The starting design was a 63-residue minibinder that laid two helices across a largely helical face of a PBS lyase from Streptomycetaceae. All structures and outcomes described here were inferred from computational predictions, not measured.

Target sequence: MSTAAQDRADDRLRAVIRPLWTEPDPQPRRAIITRLHQQARDVHDVRVAQPALTVAILDPDVDVRRAAMAVTEERAASGADIRLALPAMALVAEHPDTEIRERVWGALIMSDSRHDDAIIALSDLAHRVSVGDPDPDIRHAASRIAARIARVKDQHSSVAANEI

Starting binder sequence: MSLFSKNSSDKEIIEFIREQIKFIKDTGISPETYRKNAFEAFEYLLDGGDYDKFKEIKKKPSR

Here is the predicted structure of the unmutated complex.
Amino acid sequence: MSTAAQDRADDRLRAVIRPLWTEPDPQPRRAIITRLHQQARDVHDVRVAQPALTVAILDPDVDVRRAAMAVTEERAASGADIRLALPAMALVAEHPDTEIRERVWGALIMSDSRHDDAIIALSDLAHRVSVGDPDPDIRHAASRIAARIARVKDQHSSVAANEI
Amino acid sequence: MSLFSKNSSDKEIIEFIREQIKFIKDTGISPETYRKNAFEAFEYLLDGGDYDKFKEIKKKPSR
């Protein structure tokens, strides 16, 4: 990948991110998310699209949050790197809006193994949601993520324990 | 832009994510405040900023 091509991609992303912060009307902010998704459909790099989507996951408007999480889940399903979204996803994983919670856990399920070392940080959250969420499908999804985290921790512990 | 280099980005991205999730747990920061910090972090990093320098800037963002 050339430095010039990366610079142009960064400039395009920057032009999208700033209006997401400065635009007071939620409808244009939601439209930006749709356009970002369309422009970045086949781009899997963590530097393109995901920073803007991560900011939008925490948008004060419910429709912008839903759109950002829907696109984030689609990116995960397409093999994109969504690791930069994990802190924002943790903040909304127990949100009253069931659609937001569904998409958080769905995105984690769809994420590939590159995410494993970062997902470990969600262990307490996954356990809490797996037993506490009012939606049984979300409890099940969180239990799958908890099991995935446990497997990754066991692999790490086996490597580290060999030094004892 | 060290956060976005292929090899450095993976290690720096993982460290950033772990630190942010721990920060969220430790402080109980509101989603609104975190959104502002995330916007500033991503703009700083896109402008070529270093994640280690960004951590120093934000270590005590409020008194």
């Amino acid at each position: 990948m050339s430095t010039a091509a990366q610079d142009r991609a960064d400039d395009r992303l920057r032009a999208v991110i700033r209006p997401l912060w400065t635009e007071p009307d939620p409808q244009p902010r939601r439209a930006i998310i749709t356009r970002l998704h369309q422009q970045a459909r086949d781009v899997h790099d963590v530097r393109v699209a995901q920073p803007a989507l991560t900011v939008a996951i925490l948008d004060p408007d419910v429709d912008v949050r839903r759109a950002a999480m829907a696109v984030t889940e689609e990116r995960a399903a397409s093999g994109a790197d969504i690791r930069l979204a994990l802190p924002a996803m943790a903040l909304v994983a127990e949100h009253p809006d069931t659609e937001i919670r569904e998409r958080v856990w769905g995105a984690l399920i769809m994420s590939d193994s590159r995410h494993d070392d970062a997902i470990i940080a969600l262990s307490d959250l996954a356990h809490r949601v797996s037993v506490g969420d009012p939606d049984p499908d979300i409890r099940h999804a969180a239990s799958r993520i908890a099991a995935r985290i446990a497997r990754v921790k066991d692999q790490h512990s086996s490597v580290a324990a060999n030094e004892i | 832009m060290s956060l976005f280099s292929k090899n450095s980005s993976d290690k720096e991205i993982i460290e950033f994510i772990r630190e942010q999730i721990k920060f969220i747990k430790d402080t109980g920061i509101s989603p609104e405040t975190y959104r502002k910090n995330a916007f500033e972090a991503f703009e700083y990093l896109l402008d070529g900023g270093d994640y280690d320098k960004f951590k120093e800037i934000k270590k005590k963002p409020s008194r």

On the binder's first helix, Ile17, Ile21 and Ile24 covered a hydrophobic patch around target Pro87, flanked by salt bridges from binder Asp10 to target Arg83 and from binder Lys25 to target Asp124. On the second helix, Tyr34, Arg35, Phe39 and Phe42 spanned a surface that included target Trp21, Val55, Leu58 and Asp59. Each mutant was made from the running best and compared with it, and replacements were carried forward only where stated.

## Mutant 1

Binder Ile17 was changed to Trp and Ile24 to Leu. Ile17 had rested against target Arg83, Leu84, Leu86 and Pro87, and Ile24 against target Pro87 and Leu91. The mutant ranked far worse. No reliable bound arrangement emerged. The indole may have been too large for the site, although both replacements were made at once.

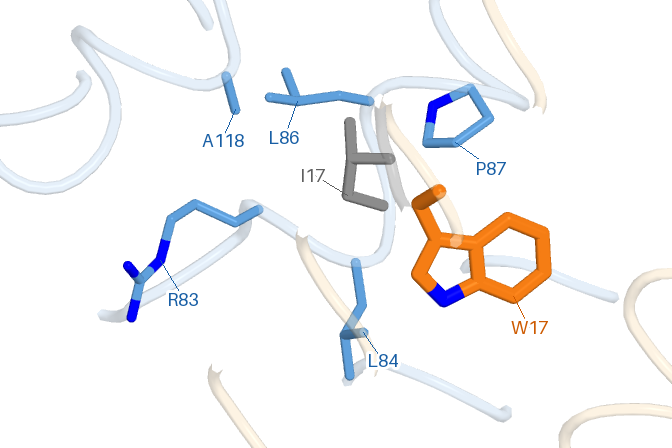
Binder Ile17 to Trp near target Arg83, Leu84, Leu86 and Pro87, with the old side chain gray, the new one orange and target residues blue. Throughout, dashed lines are the polar contacts of just the one model drawn; a bond that most other predictions lack is treated as absent in the text.

## Mutant 2

Ile24 to Leu was next paired with Glu43 to Met, at a second-helix position that had grazed target Arg18. The ranking was essentially unchanged. Leu24 kept the isoleucine's contacts with target Pro87 and Leu91, and Met43 remained peripheral. This tolerance pointed to Trp17 as the likely problem in mutant 1.

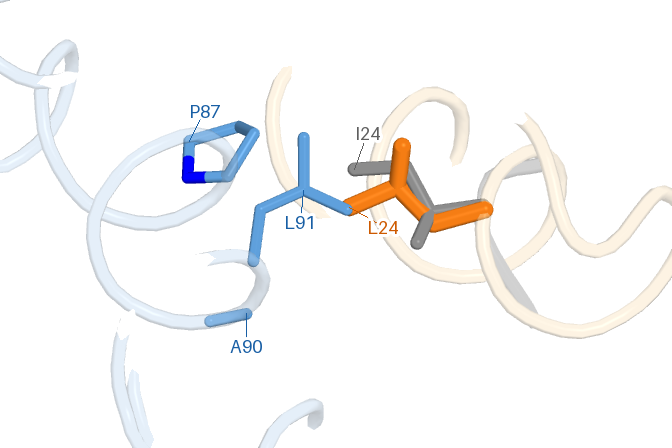
Binder Ile24 to Leu beside target Pro87, Ala90 and Leu91.

## Mutant 3

Ile29 to Phe altered a binder loop residue at the edge of target Leu91, while Tyr34 to Lys replaced a ring lying on target Leu58, Pro87 and Leu91. The pair was expected to reduce affinity greatly, and the binder could not be placed with confidence. A flexible, charged lysine probably suited this nonpolar patch poorly, though Phe29 may have contributed.

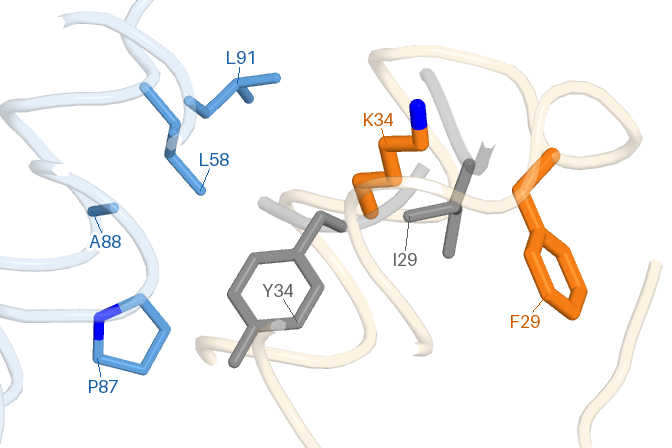
Binder Tyr34 to Lys and Ile29 to Phe, with target Leu58, Pro87, Ala88 and Leu91.

## Mutant 4

This mutant combined Phe4 to Gln with Arg35 to His. Phe4, in the binder's N-terminal loop, had no consistent partner, whereas Arg35 lay along target Val55, Leu58 and Pro60 and formed a salt bridge with Asp59, close to the like charge of target Arg29. It ranked far worse, and its position on the target was uncertain. Shorter and mostly neutral, histidine may have been unable to sustain the bridge, but its effect was not isolated.

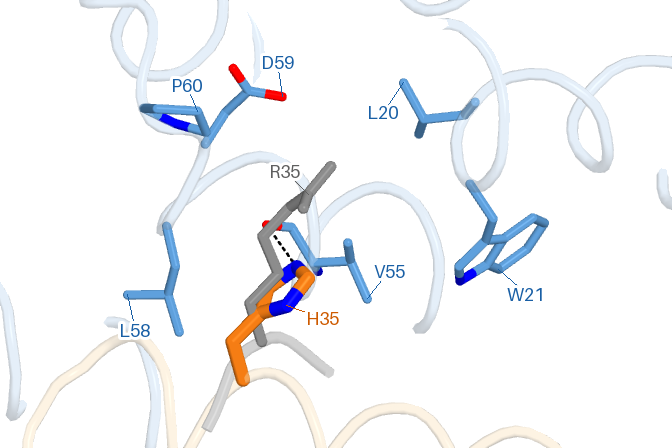
Binder Arg35 to His among target Val55, Leu58, Asp59 and Pro60.

## Mutant 5

Two first-helix replacements followed, Ile13 to Phe and Arg18 to Lys. Ile13 had contacted target Arg83, and binder Arg18 had only brushed target Ala121. The mutant ranked better and became the running best. Phe13 reached target Leu84 as well as Arg83, while binder Phe16 lost its contact with Leu84. Lys18 settled against target Ala118 and Ala121. Closer nonpolar packing at either position could explain the gain.

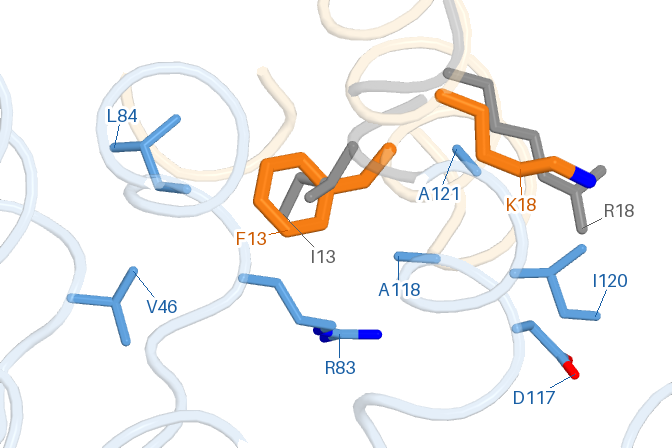
Binder Ile13 to Phe and Arg18 to Lys, with target Arg83, Leu84, Ala118 and Ala121.

## Mutant 6

Binder Ile21, seated among target Leu86, Pro87, Ala121 and Leu122, was changed to Leu. This single replacement was expected to reduce affinity. Leu21 no longer reached target Leu86, and binder Ile14 and Lys18 lost contact with target Ala118 and Ala121, respectively. Because the two side chains are isomers, the fit probably depended on where they branched.

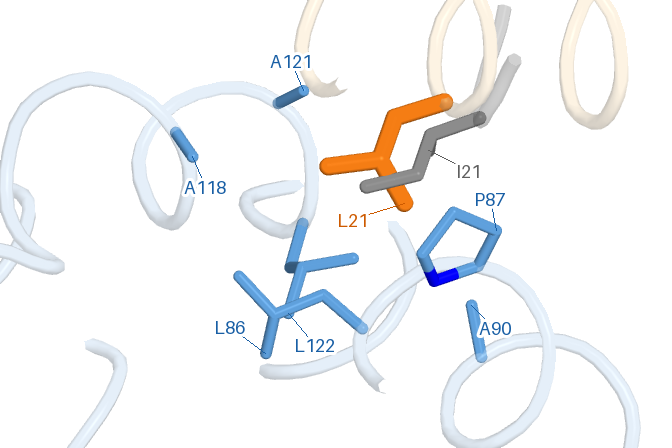
Binder Ile21 to Leu amid target Leu86, Pro87, Ala121 and Leu122.

## Mutant 7

Ser5 to Gly removed a binder loop side chain that had skimmed target Gln6. Predicted affinity stayed about level. Gly5 made no lasting contact, suggesting that the serine had contributed little.

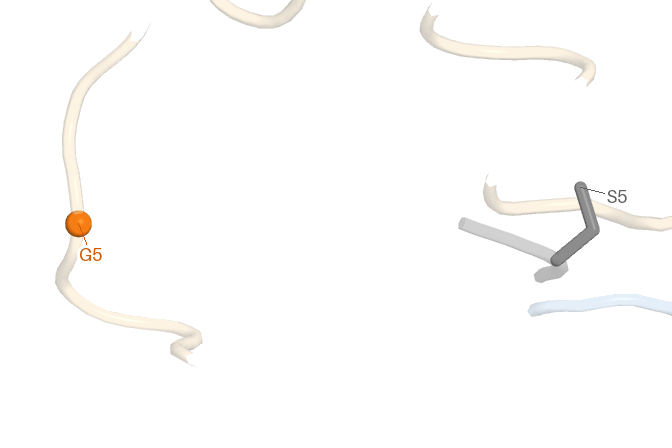
Binder Ser5 to Gly, with the old binder laid onto the new pose and no target residue near enough to draw.

## Mutant 8

Phe4 to Gln was combined with Gln20 to Gly. In the running best, binder Phe4 lay on target Leu84, and first-helix Gln20 on target Pro87. The result ranked far worse. Gln4 had no stable partner, and Gly20 scarcely reached Pro87. Lost packing at either site, or glycine's tendency to destabilize helices, may have been responsible.

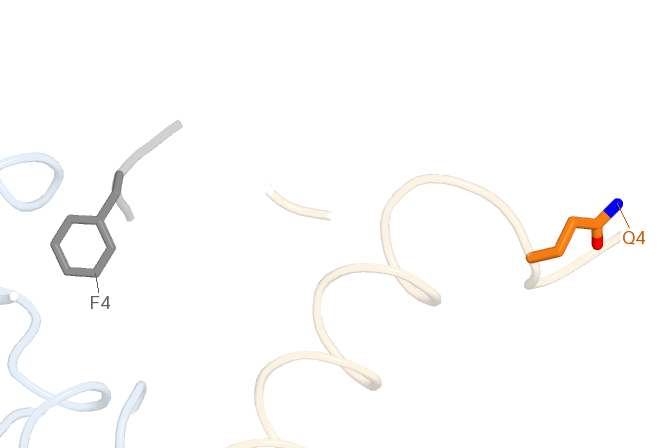
Binder Phe4 to Gln, with the old binder superimposed on the new pose and no target residue within drawing range.

## Mutant 9

Binder Glu43, which formed a salt bridge with target Arg18 in the running best, was changed to Gln. The ranking hardly moved. Gln43 instead lay against target Trp21 and hydrogen-bonded to it, and binder Leu46 picked up target Val48. The new contacts may have offset the lost charge pair.

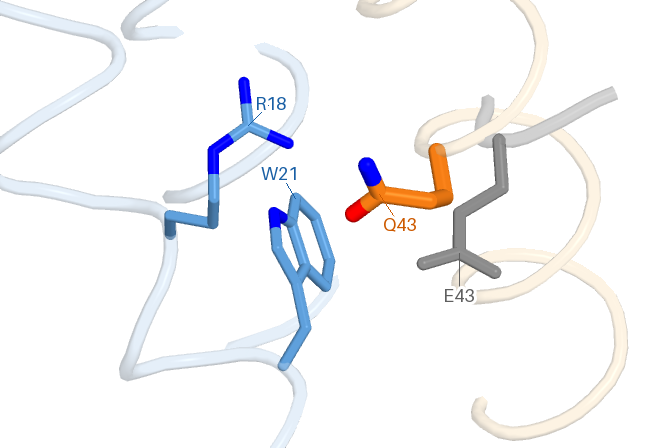
Binder Glu43 to Gln beside target Arg18 and Trp21.

## Mutant 10

The replacements were Phe4 to Leu and Arg35 to Lys. Phe4 had touched target Leu84, while Arg35 had contacted target Trp21, Val55, Leu58 and Pro60 and paired with Asp59. Together they were expected to reduce affinity sharply. Lys35 kept the salt bridge but lost Trp21 and Pro60, and Leu4 only grazed Leu84. New polar contacts elsewhere, including a bridge from binder Asp47 to target Arg14, did not compensate. Reduced packing was a plausible cause in this sequence background.

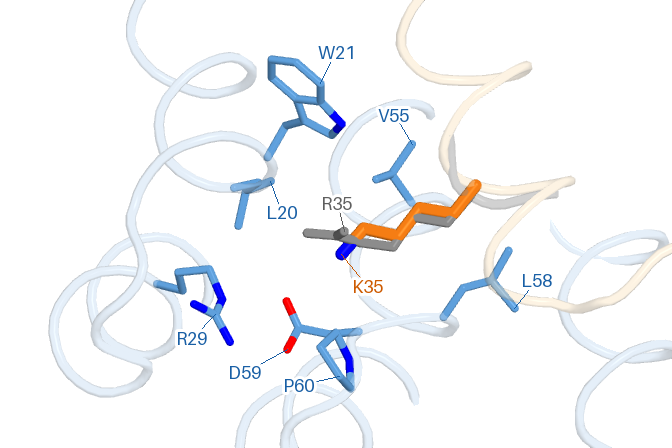
Binder Arg35 to Lys, with target Trp21, Val55, Leu58, Asp59 and Pro60.

## Mutant 11

Phe4 to Leu and Ser5 to Gly changed the binder loop where it met target Leu84 and, faintly, Gln6. This mutant ranked on a par with the running best. Leu4 held the Leu84 contact, and Gly5 had no regular partner. Leucine thus seemed acceptable here, implicating Lys35, alone or together with Leu4, in mutant 10.

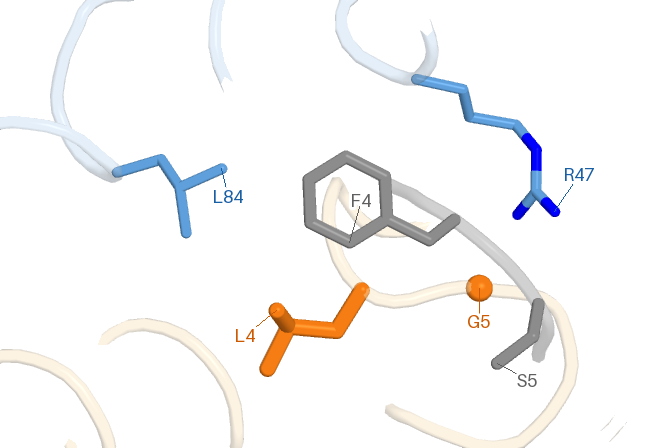
Binder Phe4 to Leu and Ser5 to Gly near target Arg47 and Leu84, with the old binder laid onto the new pose.

## Mutant 12

Ser2 to Asp, at a binder loop position just reaching target Arg47, accompanied Arg35 to Met, which replaced the partner of target Asp59. The mutant ranked worse. Met35 still covered target Val55, Leu58 and Pro60 but made no salt bridge, Asp2 had no persistent contact, and binder Ile21 lost target Leu86. The missing charge pair was a likely contributor, although Asp2 could not be excluded.

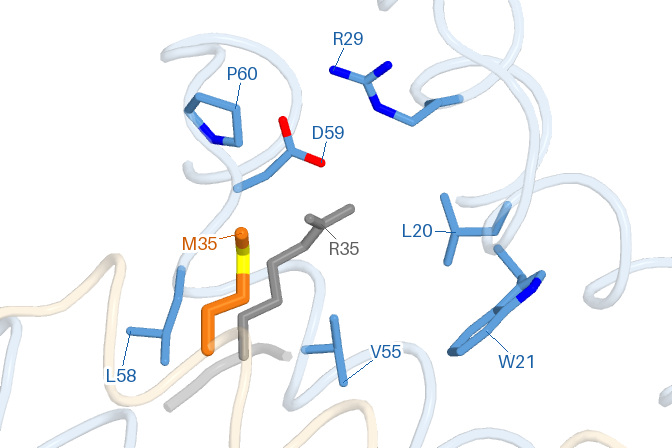
Binder Arg35 to Met near target Val55, Leu58, Asp59 and Pro60.

## Mutant 13

On the second helix, Ala38 was changed to Leu and Phe39 to Leu. Ala38 had not consistently reached the target, and Phe39 had leaned on target Trp21. The pair was expected to enhance affinity and was carried forward. Leu38 lightly touched target Thr54, Val55 and Leu58, while Leu39 kept Trp21 and added Val55. Together, the leucines probably fitted the surface around Val55 more closely.

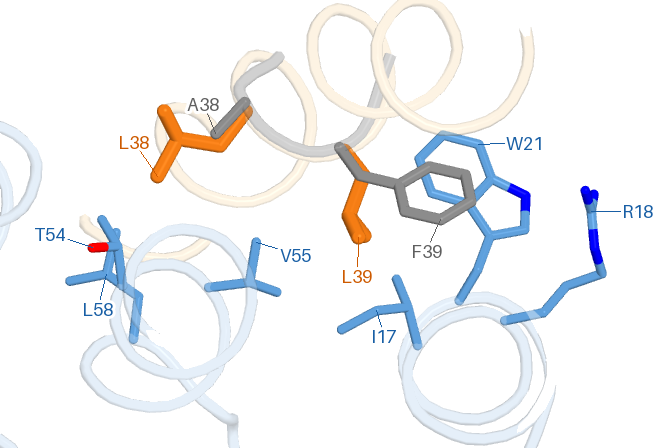
Binder Ala38 to Leu and Phe39 to Leu, with target Trp21, Thr54, Val55 and Leu58.

## Mutant 14

Leu46 to Met altered a second-helix residue resting on target Arg14. No appreciable change in affinity was predicted. Met46 made a backbone hydrogen bond to Arg14 and also reached target Ile17, Trp21 and Val48. However, binder Arg35 lost a hydrogen bond to the backbone of target Leu20, and binder Phe42 lost target Ile17, so gains and losses may have cancelled.

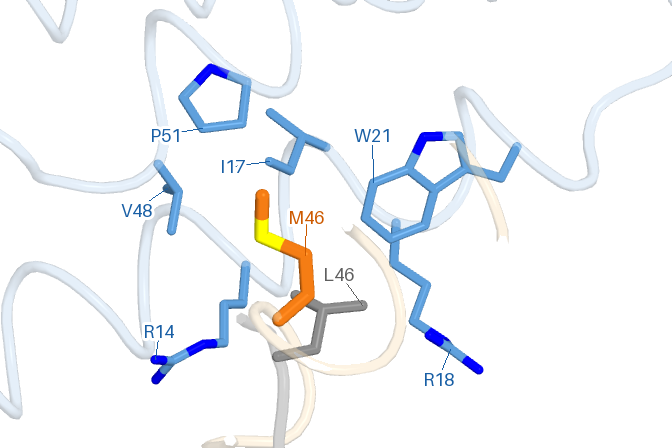
Binder Leu46 to Met among target Arg14, Ile17, Trp21 and Val48.

## Mutant 15

Binder Ile17 was changed to Phe and Glu40 to Asp. Ile17 had nestled among target Arg83, Leu84, Leu86, Pro87 and Ala118, whereas Glu40 had only brushed target Trp21. The combination ranked far worse. Neither Phe17 nor binder Ile21 contacted Leu86, binder Phe42 lost target Ile17, and Asp40 had no stable partner. As with tryptophan, an aromatic ring at binder position 17 may have kept the helix from seating properly.

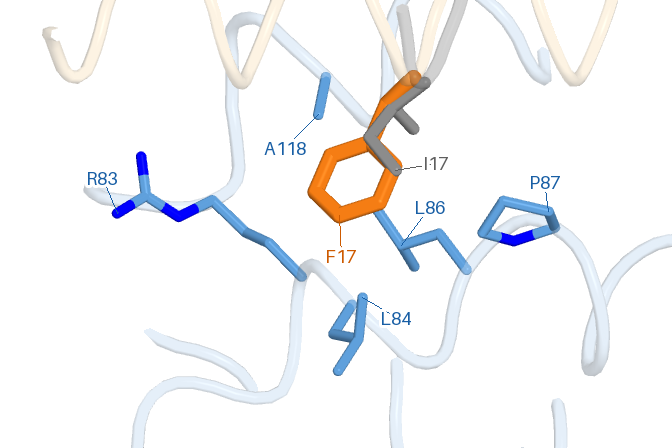
Binder Ile17 to Phe, with target Arg83, Leu84, Leu86, Pro87 and Ala118.

## Mutant 16

Ile24 to Val shortened the binder side chain over target Pro87 and Leu91, and Arg35 to Ile replaced the one bonded to target Asp59 and the Leu20 backbone. A large reduction in affinity was expected, and no dependable complex was obtained. Isoleucine's side chain can make neither polar interaction, which may explain the loss, though valine could also have underfilled its site.

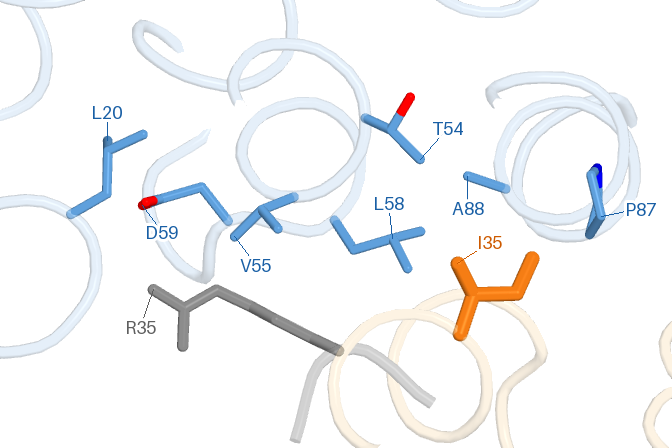
Binder Arg35 to Ile near target Leu20, Val55, Leu58 and Asp59, with the mutant laid onto the earlier design's pose.

## Mutant 17

Arg35 to Lys was now paired with Leu38 to Asn. Arg35 had engaged target Leu20, Val55, Leu58, Asp59 and Pro60, and Leu38 had skimmed target Thr54, Val55 and Leu58. The mutant ranked about the same as the running best. Lys35 retained only Leu58 and the Asp59 bridge, and Asn38 made no lasting contact. Elsewhere, binder Leu39 gained a backbone hydrogen bond to target Trp21, and binder Leu45 reached target Leu84. These may have compensated, but the contacts did not clearly explain the contrast with mutant 10.

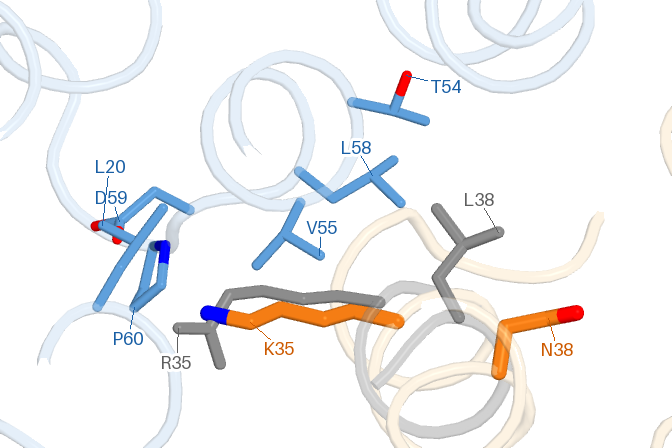
Binder Arg35 to Lys and Leu38 to Asn, with target Thr54, Val55, Leu58 and Asp59.

## Mutant 18

Binder Lys58, on the third helix and without a regular target contact, was changed to Leu. The mutant ranked better, and the replacement was kept. The new leucine also stayed off the interface, but binder Leu38 now sat against target Val55. An indirect effect on the binder's helix packing was possible, as no direct contact explained the gain.

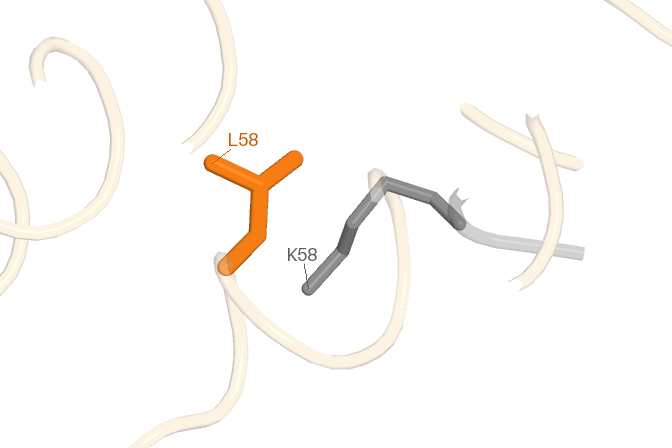
Binder Lys58 to Leu, with the old binder overlaid on the new pose and no target residue close enough to show.

## The final design

Mutant 18 was the overall best and ranked far better than the start, with a confidently predicted interface. It carried Ile13 to Phe, Arg18 to Lys, Ala38 to Leu, Phe39 to Leu and Lys58 to Leu.

Final binder sequence: MSLFSKNSSDKEFIEFIKEQIKFIKDTGISPETYRKNLLEAFEYLLDGGDYDKFKEILKKPSR

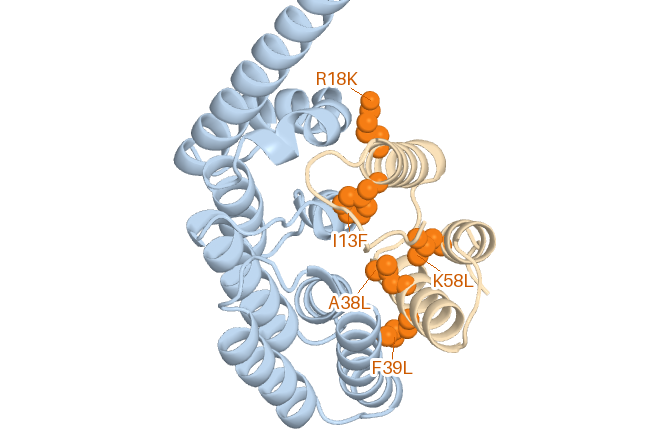
The final complex, with the target pale blue, the binder pale orange and side chains that differ from the start as orange spheres.

The predictions favored a closely fitted aliphatic ridge over target Leu86, Pro87 and Leu91, with isoleucine at binder positions 17 and 21 and isoleucine or leucine at 24, supported by Gln20 and the ring of Tyr34. Binder Phe13 with Lys18, and Leu38 with Leu39, were favored as pairs that extended packing around target Leu84, Ala121 and Val55. Leucine was also preferred to lysine at binder position 58, outside the interface. At binder position 35, arginine was the most dependable choice, combining nonpolar contact with a salt bridge to target Asp59, while lysine was tolerated in only one of two settings. Binder positions 5, 43 and 46 accepted the replacements tried, and position 4 accepted leucine.

The predictions disfavored leucine at binder position 21. On the less certain evidence of paired replacements, they also argued against aromatic bulk at 17, glycine at 20, lysine at 34 and uncharged side chains at 35.